User: The target is a plant arsenate reductase (glutathione/glutaredoxin), and the site mixes exposed leucines with charged and polar side chains. How does a nanobody cover the greasy parts while accommodating the charges beside them?

Target: MARKGVSYVSAAQLVSLSGDPRVAIVDVRDEERSYDGHIAGSHHYASDAFAERMPDLVQATAAKETLVFHCALTKVRGPSCAQMFHDYLTEAKEESGVKNIMVLERGFNGWELSGRPVCRCKEAPCKGACS

Starting nanobody: QVQLVESGGGLVQAGGSLRLSCAASGRIFSIDAMGWFRQAPGKEREFVAVVYWSGGSTDYAHSVKGRFTISRDNAKNTVYLQMNSLKPEDTAVYYCAVSLIDTSGRARLYWGQGTQVTVSS

Predicted structure:
Amino acid sequence: MARKGVSYVSAAQLVSLSGDPRVAIVDVRDEERSYDGHIAGSHHYASDAFAERMPDLVQATAAKETLVFHCALTKVRGPSCAQMFHDYLTEAKEESGVKNIMVLERGFNGWELSGRPVCRCKEAPCKGACS
Amino acid sequence: QVQLVESGGGLVQAGGSLRLSCAASGRIFSIDAMGWFRQAPGKEREFVAVVYWSGGSTDYAHSVKGRFTISRDNAKNTVYLQMNSLKPEDTAVYYCAVSLIDTSGRARLYWGQGTQVTVSS
């Protein structure tokens, strides 16, 4: 079972992927999620605690084949957490169904500024019912 | 630490034109993109247009394509929206937004206070 390296996707591509229930979006922003809103259905795993929370993320995404990571602009935190998770799954002896680990180009800020929908619910994970 | 100042709104007859401006100032390291949104009474805020600072590429909501043109002046950290062939349905508060990295290295998204555009028939 060979997993591809971390790749980048656009906001438009993510909209297309979001219809697939085997896709999870992982938001690694810290405080920004509480005041900037978020992508509907995304899981919040803040970057400053990401390493210790990776086992929980494995369990939360057990049914997923694709994970899309993002931060605010996806320059540092998003790519770093995505790579860390990729390496974690490779080094762990447990089997994972995750085949694709991706990073959202331009992060949440690019998502919102390109006119994509924003959710402001307070649930974790967001259940995608917000509008 | 970053301010957006919108201008150029007002009252205009249907078929007329307006030009909106928005200048970003303050503790800015680099701008990624600037854009315009609008909100009519009783409706959700909607995307109008965006321009990316690197390369200058643009995108528009379908409802304004061919009538509205977004442009930028990189040296002034300013975005413009030229609105032609205005219709009463374009009546809204227009908001400027900027995606940037501030001087502390943090990625930020700022919103202006909005400028009213009213298109009379």

Advisor: The starting design rests on the target's helical Glu112, Leu113 and Ser114 and its loop residues Leu73 and Gly115, with salt bridges to target Arg106 and Glu31. All structures and outcomes here are computed, with no experiment behind them. Numbering is sequential along each chain, not an antibody scheme, and substitutions are always in the nanobody.

User: The first candidate is Val50→Trp + Ala97→Phe. Val50 in CDR2 packs against target Leu113, which Ala97 in CDR3 only grazes. Is predicted binding up, down or flat?

Advisor: Far down. No reliable pose emerges. Two large rings probably overcrowd the space around that leucine.

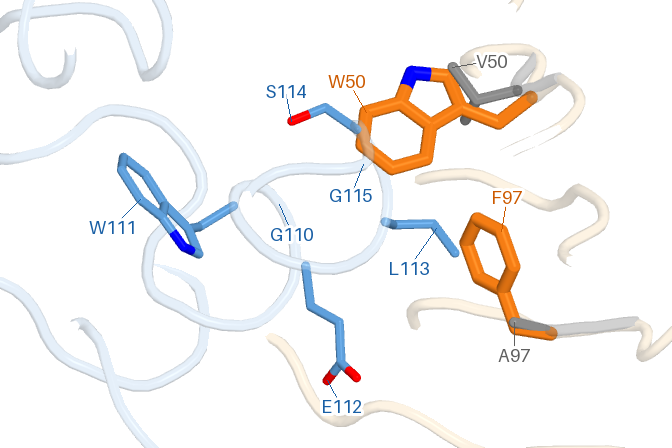
Val50→Trp + Ala97→Phe laid onto the earlier pose near target Leu113 and Ser114, with old side chains gray, new ones orange and target residues blue. Each close-up shows one of several predicted models, with close polar atoms joined by dashes; the description keeps to bonds found in a majority of the models.

User: Would Gly35→Asn + Ala107→Val + Leu109→Gly strengthen the predicted grip? Gly35 in CDR1 brushes target Leu113, while in CDR3 Ala107 meets target Leu73 and Leu109 meets target Glu112.

Advisor: No, it weakens greatly, and the placement becomes uncertain. Added bulk at two positions or lost packing at the third could be responsible.

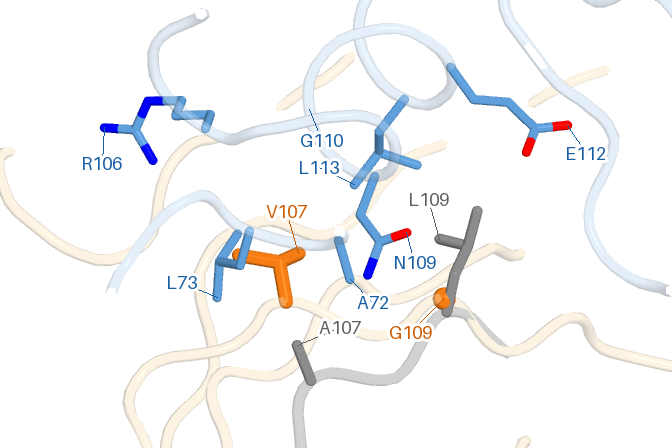
Ala107→Val and Leu109→Gly laid onto the earlier pose beside target Leu73 and Glu112.

User: Asp32 in CDR1 touches target Leu73 and pairs with target Arg106. True or false: with Asp32→Tyr + Val50→Phe, predicted binding falls below the incumbent's.

Advisor: True, far below, with no dependable pose. Tyrosine cannot form the salt bridge, and phenylalanine may crowd target Leu113.

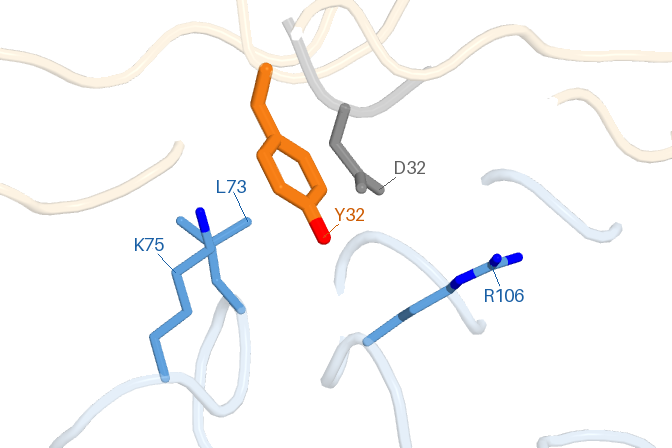
Asp32→Tyr near target Leu73, Lys75 and Arg106.

User: Asp32→Glu + Tyr52→Trp changes that same acid and a CDR2 ring lying against target Arg106. Up, down or flat in the model?

Advisor: Up, making this the incumbent. Glu32 stays on target Leu73 but now pairs with target Lys75, while Trp52 covers target Arg106 and Gly110. The longer acid and broader ring could both help, since an exposed glycine leaves room for a flat side chain to approach the helix.

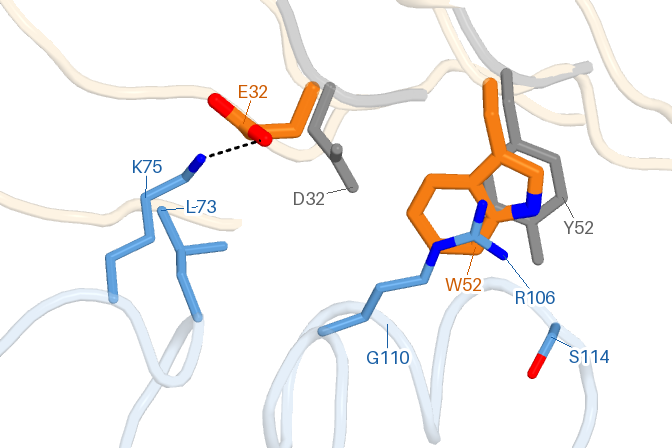
Asp32→Glu + Tyr52→Trp with target Leu73, Lys75, Arg106 and Gly110.

User: Would Trp52→His + Arg108→Thr tighten the modelled hold? They replace that new ring and a CDR3 arginine that skims target Asn109.

Advisor: No, it loosens sharply, and no convincing complex forms. Histidine's smaller, more polar ring may cover too little, though threonine could share the blame.

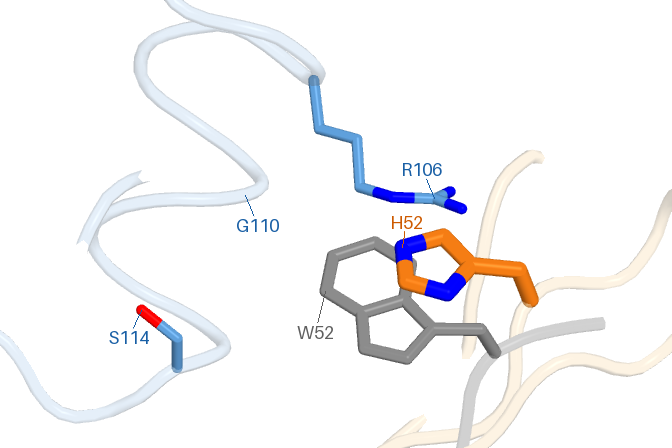
Trp52→His beside target Arg106, Gly110 and Ser114.

User: Take Ala97→Gly + Arg108→Tyr + Leu109→Arg. The first two residues lightly touch target Leu113 and Asn109 respectively, and Leu109 packs against target Asn109 and Glu112. True or false: predicted binding declines.

Advisor: True, steeply, and the pose is unresolved. Arginine might seem a natural partner for target Glu112, but this spot may need compact nonpolar packing. The other substitutions leave that uncertain.

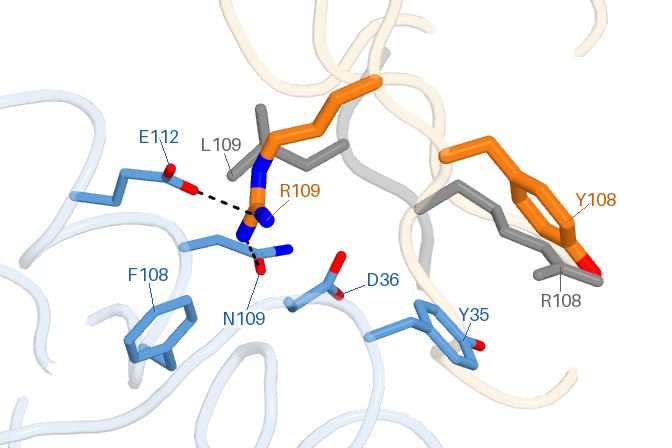
Leu109→Arg and Arg108→Tyr near target Tyr35, Asp36, Asn109 and Glu112.

User: What about Ser57→Gln + Ser99→Val? Ser57 in CDR2 grazes target Arg106, and Ser99 in CDR3 grazes target Leu73, Asn109 and Leu113. Is the prediction up, down or flat?

Advisor: Down. Gln57 hydrogen-bonds to target Arg106 and Val99 packs against all the serine's neighbours, but nanobody Leu109 loses target Asn109. Filling one gap may disturb the packing next door.

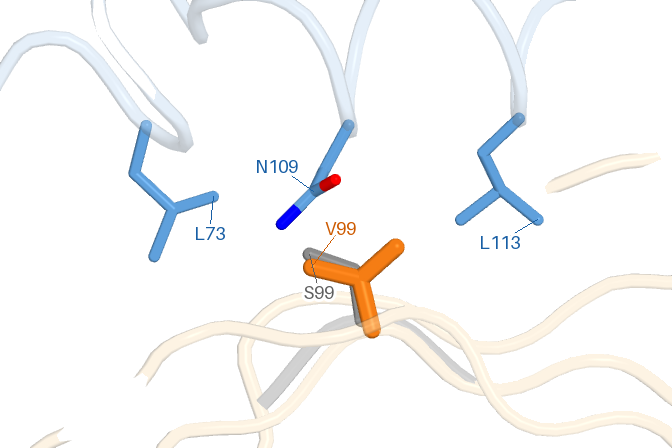
Ser99→Val among target Leu73, Asn109 and Leu113.

User: Would Ala107→Arg + Leu109→Phe improve predicted binding? The alanine rests on target Leu73, the leucine on target Asn109 and Glu112.

Advisor: No, it is much weaker, without a trustworthy pose. Both replacements are larger, so CDR3 may no longer lie flat against the target.

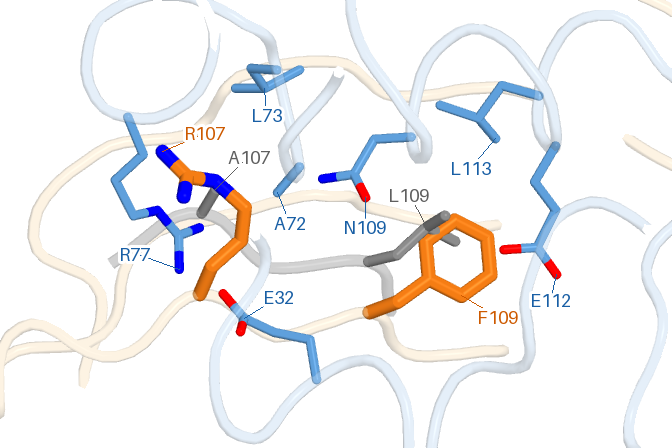
Ala107→Arg + Leu109→Phe near target Leu73, Asn109 and Glu112.

User: Val50→Phe + Ala97→Pro + Arg108→Tyr alters two neighbours of target Leu113 and the arginine skimming target Asn109. True or false: the expected grip is weaker than the incumbent's.

Advisor: True, much weaker. Phe50 reaches target Leu113 and Ser114, Pro97 presses on target Leu113, and Tyr108 stays peripheral. Those contacts don't explain the loss, though proline may strain the strand leading into CDR3.

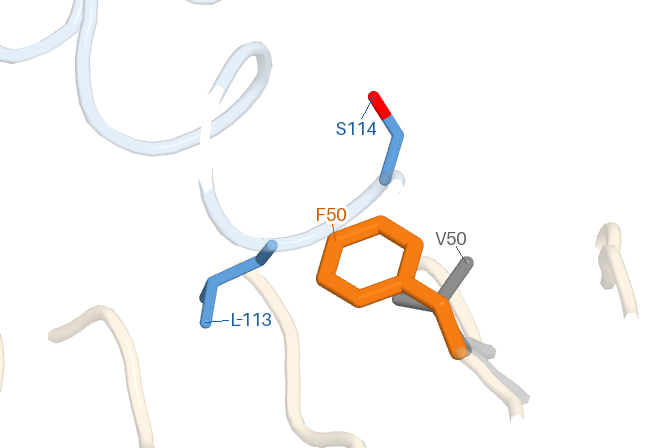
Val50→Phe beside target Leu113 and Ser114.

User: Glu32→Ala alone replaces the acid that touches target Leu73 and pairs with target Lys75. Does computed binding go up, down or stay flat?

Advisor: Far down. Ala32 still touches target Leu73, but the salt bridge goes, as does nanobody Ile101's packing on target Lys75. New contacts, including a hydrogen bond from nanobody Ser99 to target Asn109, fail to compensate. The acid apparently matters beside this basic loop.

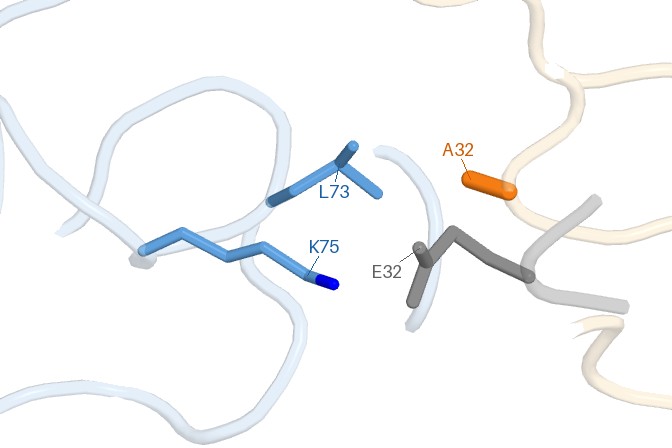
Glu32→Ala with target Leu73 and Lys75.

User: Would Leu109→Tyr alone, at the contact with target Asn109 and Glu112, strengthen the predicted grip?

Advisor: No, it weakens drastically, and the nanobody finds no settled position. This substitution suffices to do the damage, suggesting that a long, rigid ring fits poorly against the helix here.

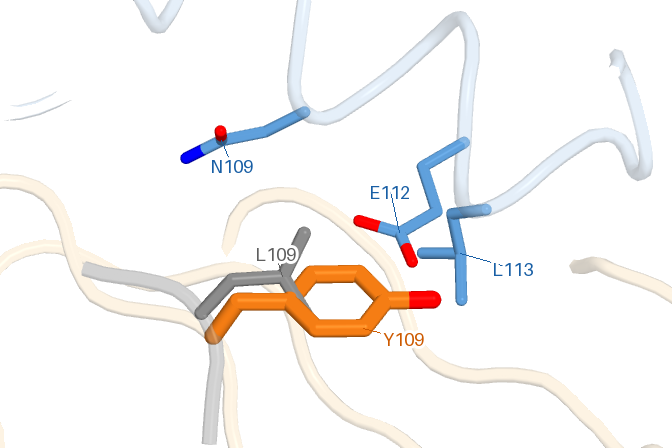
Leu109→Tyr near target Asn109, Glu112 and Leu113.

User: Val50 packs against target Leu113, and Val98 in CDR3 only brushes it. True or false: Val50→Ile + Val98→Phe lowers predicted binding.

Advisor: True, it binds less well in the model. Ile50 adds target Ser114, while Phe98 remains marginal. Nanobody Ala107 gains a backbone hydrogen bond to target Asn109 and Arg108 meets target Tyr35, but Ile101 leaves target Lys75. The extra bulk may shift CDR3, though the contacts give no clear cause.

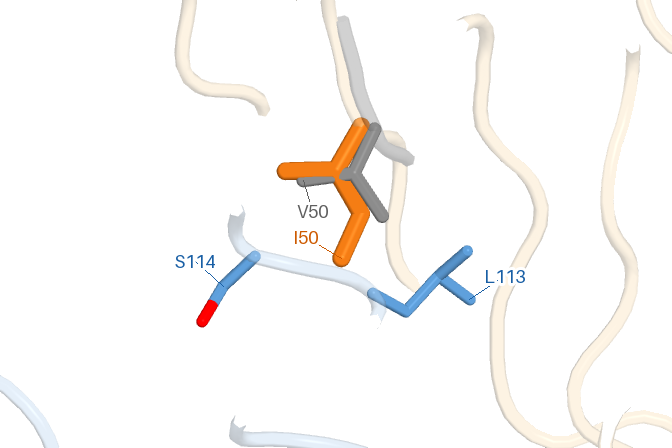
Val50→Ile beside target Leu113 and Ser114.

User: Now Ser99→Val by itself, where serine lightly touches target Leu73, Asn109 and Leu113. Up, down or flat, as predicted?

Advisor: Down. Valine again packs against those residues, and nanobody Leu109 again loses target Asn109. The earlier decline therefore needn't involve Gln57, and a small polar residue seems to suit position 99 better.

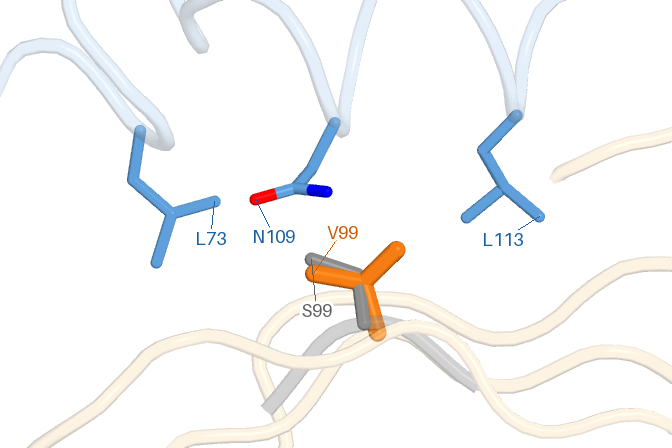
Ser99→Val with target Leu73, Asn109 and Leu113.

User: Would Trp52→Glu, replacing the ring over target Arg106 and Gly110, strengthen modelled binding?

Advisor: No, it weakens greatly. Glu52 forms a salt bridge with target Arg106 but gives up the ring's packing. An exposed ion pair competes with water and probably cannot replace that buried surface.

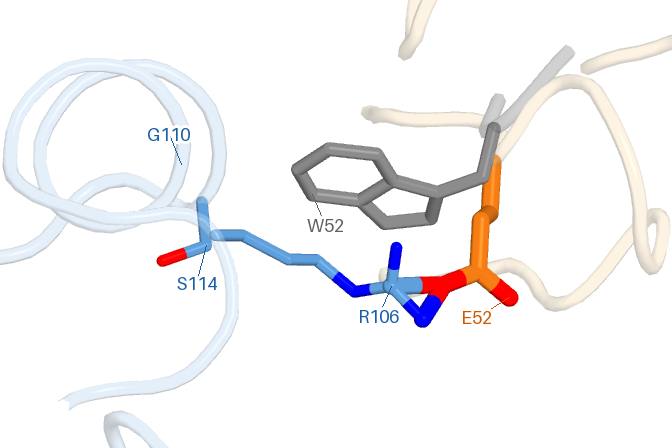
Trp52→Glu near target Arg106 and Gly110.

User: Trp52→Tyr + Ile101→Lys changes the same ring and a CDR3 residue lying on target Leu73 and Lys75. True or false: predicted affinity drops.

Advisor: True, by a lot. Tyr52 keeps target Arg106 but misses Gly110, Lys101 scarcely reaches target Leu73, and nanobody Leu109 loses target Asn109. Reduced coverage and a positive charge near target Lys75 are both plausible causes.

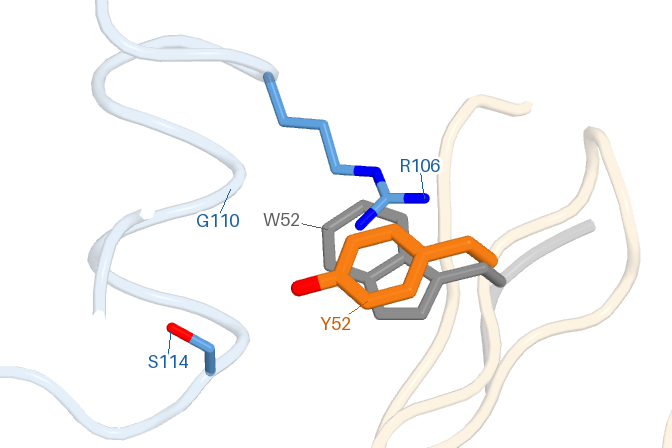
Trp52→Tyr beside target Arg106 and Gly110.

User: Ala33→Gly trims a CDR1 residue that just brushes target Leu113. Is expected binding up, down or flat?

Advisor: Up, and this becomes the incumbent. Gly33 itself remains marginal, but nanobody Trp52 now packs against target Leu113 too. Removing the methyl group probably gives the ring room to settle.

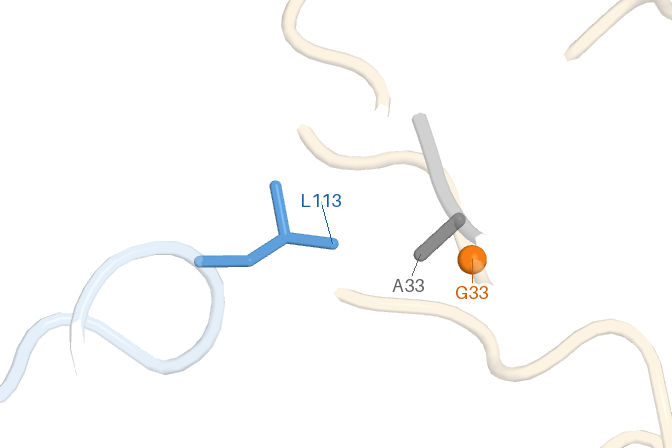
Ala33→Gly near target Leu113.

User: Would Ser54→Glu + Ile101→Thr + Leu109→Val strengthen the predicted grip? Ser54 in CDR2 has no stable contact, Ile101 lies on target Leu73 and Lys75, and Leu109 now meets target Asn109, Glu112 and Leu113.

Advisor: Yes, it strengthens, and all three carry forward. Glu54 makes no lasting contact, Thr101 just grazes target Leu73, and Val109 keeps target Asn109 and Glu112. Nanobody Glu32 loses its salt bridge, but Ala107's backbone hydrogen-bonds to target Asn109, and Arg108 packs on target Tyr35 and pairs with target Asp36. Smaller side chains may let CDR3 reseat, though no single substitution can be credited.

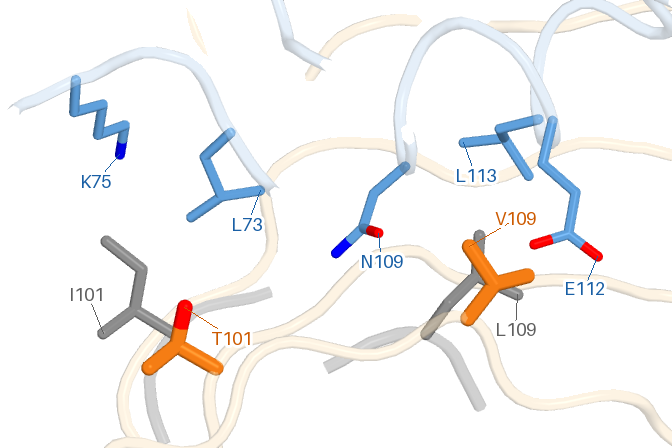
Leu109→Val and Ile101→Thr with target Leu73, Lys75, Asn109 and Glu112.

User: In CDR3, Ala97 grazes target Leu113 and the nanobody's own Arg106 grazes target Tyr35. True or false: Ala97→Ile + Arg106→Tyr leaves predicted binding below the incumbent's.

Advisor: True, it falls. Nanobody Ile97, Ser99 and Val109 pack on target Leu113, and Glu32 regains target Lys75, while Tyr106 holds no steady contact. However, Ala107's hydrogen bond and Arg108's contacts with target Tyr35 and Asp36 disappear, probably a poor trade.

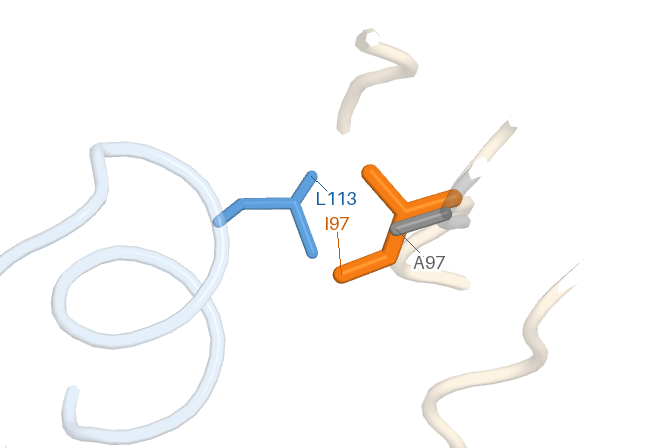
Ala97→Ile beside target Leu113.

User: Which design comes out best, and what does this target want?

Advisor: The best carries Asp32→Glu + Ala33→Gly + Tyr52→Trp + Ser54→Glu + Ile101→Thr + Leu109→Val. It is predicted to bind far better than the start, with a confidently modelled interface.

Final nanobody: QVQLVESGGGLVQAGGSLRLSCAASGRIFSIEGMGWFRQAPGKEREFVAVVWWEGGSTDYAHSVKGRFTISRDNAKNTVYLQMNSLKPEDTAVYYCAVSLTDTSGRARVYWGQGTQVTVSS

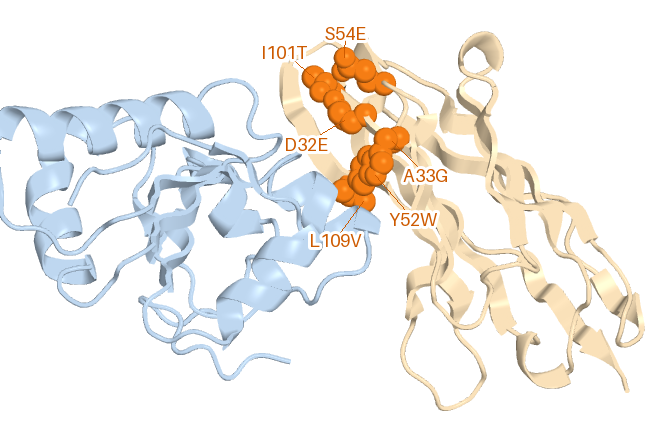
The whole final complex, with the target pale blue, the nanobody pale orange and side chains that differ from the start as orange spheres.

The predictions favor nonpolar cover over the target's helix and the adjoining Gly115, supplied by nanobody Val50 and framework Phe37, Phe47 and Trp111. They favor tryptophan at nanobody position 52, spanning target Arg106, Gly110 and Leu113, with glycine at 33 apparently making room. Glutamate at 32 beats alanine, although its salt bridge is absent from the final design.

In CDR3, they favor a compact aliphatic residue at 109 against target Asn109 and Glu112, Ala107 against target Leu73 and Asn109, and Arg108 reaching target Tyr35 and Asp36.

They disfavor tyrosine at nanobody position 109, valine at 99 and an acid at 52. Larger residues at 50, 97 and 107 also fare poorly, though only combinations test them. Around target Leu113, added bulk repeatedly makes new contacts without improving predicted binding.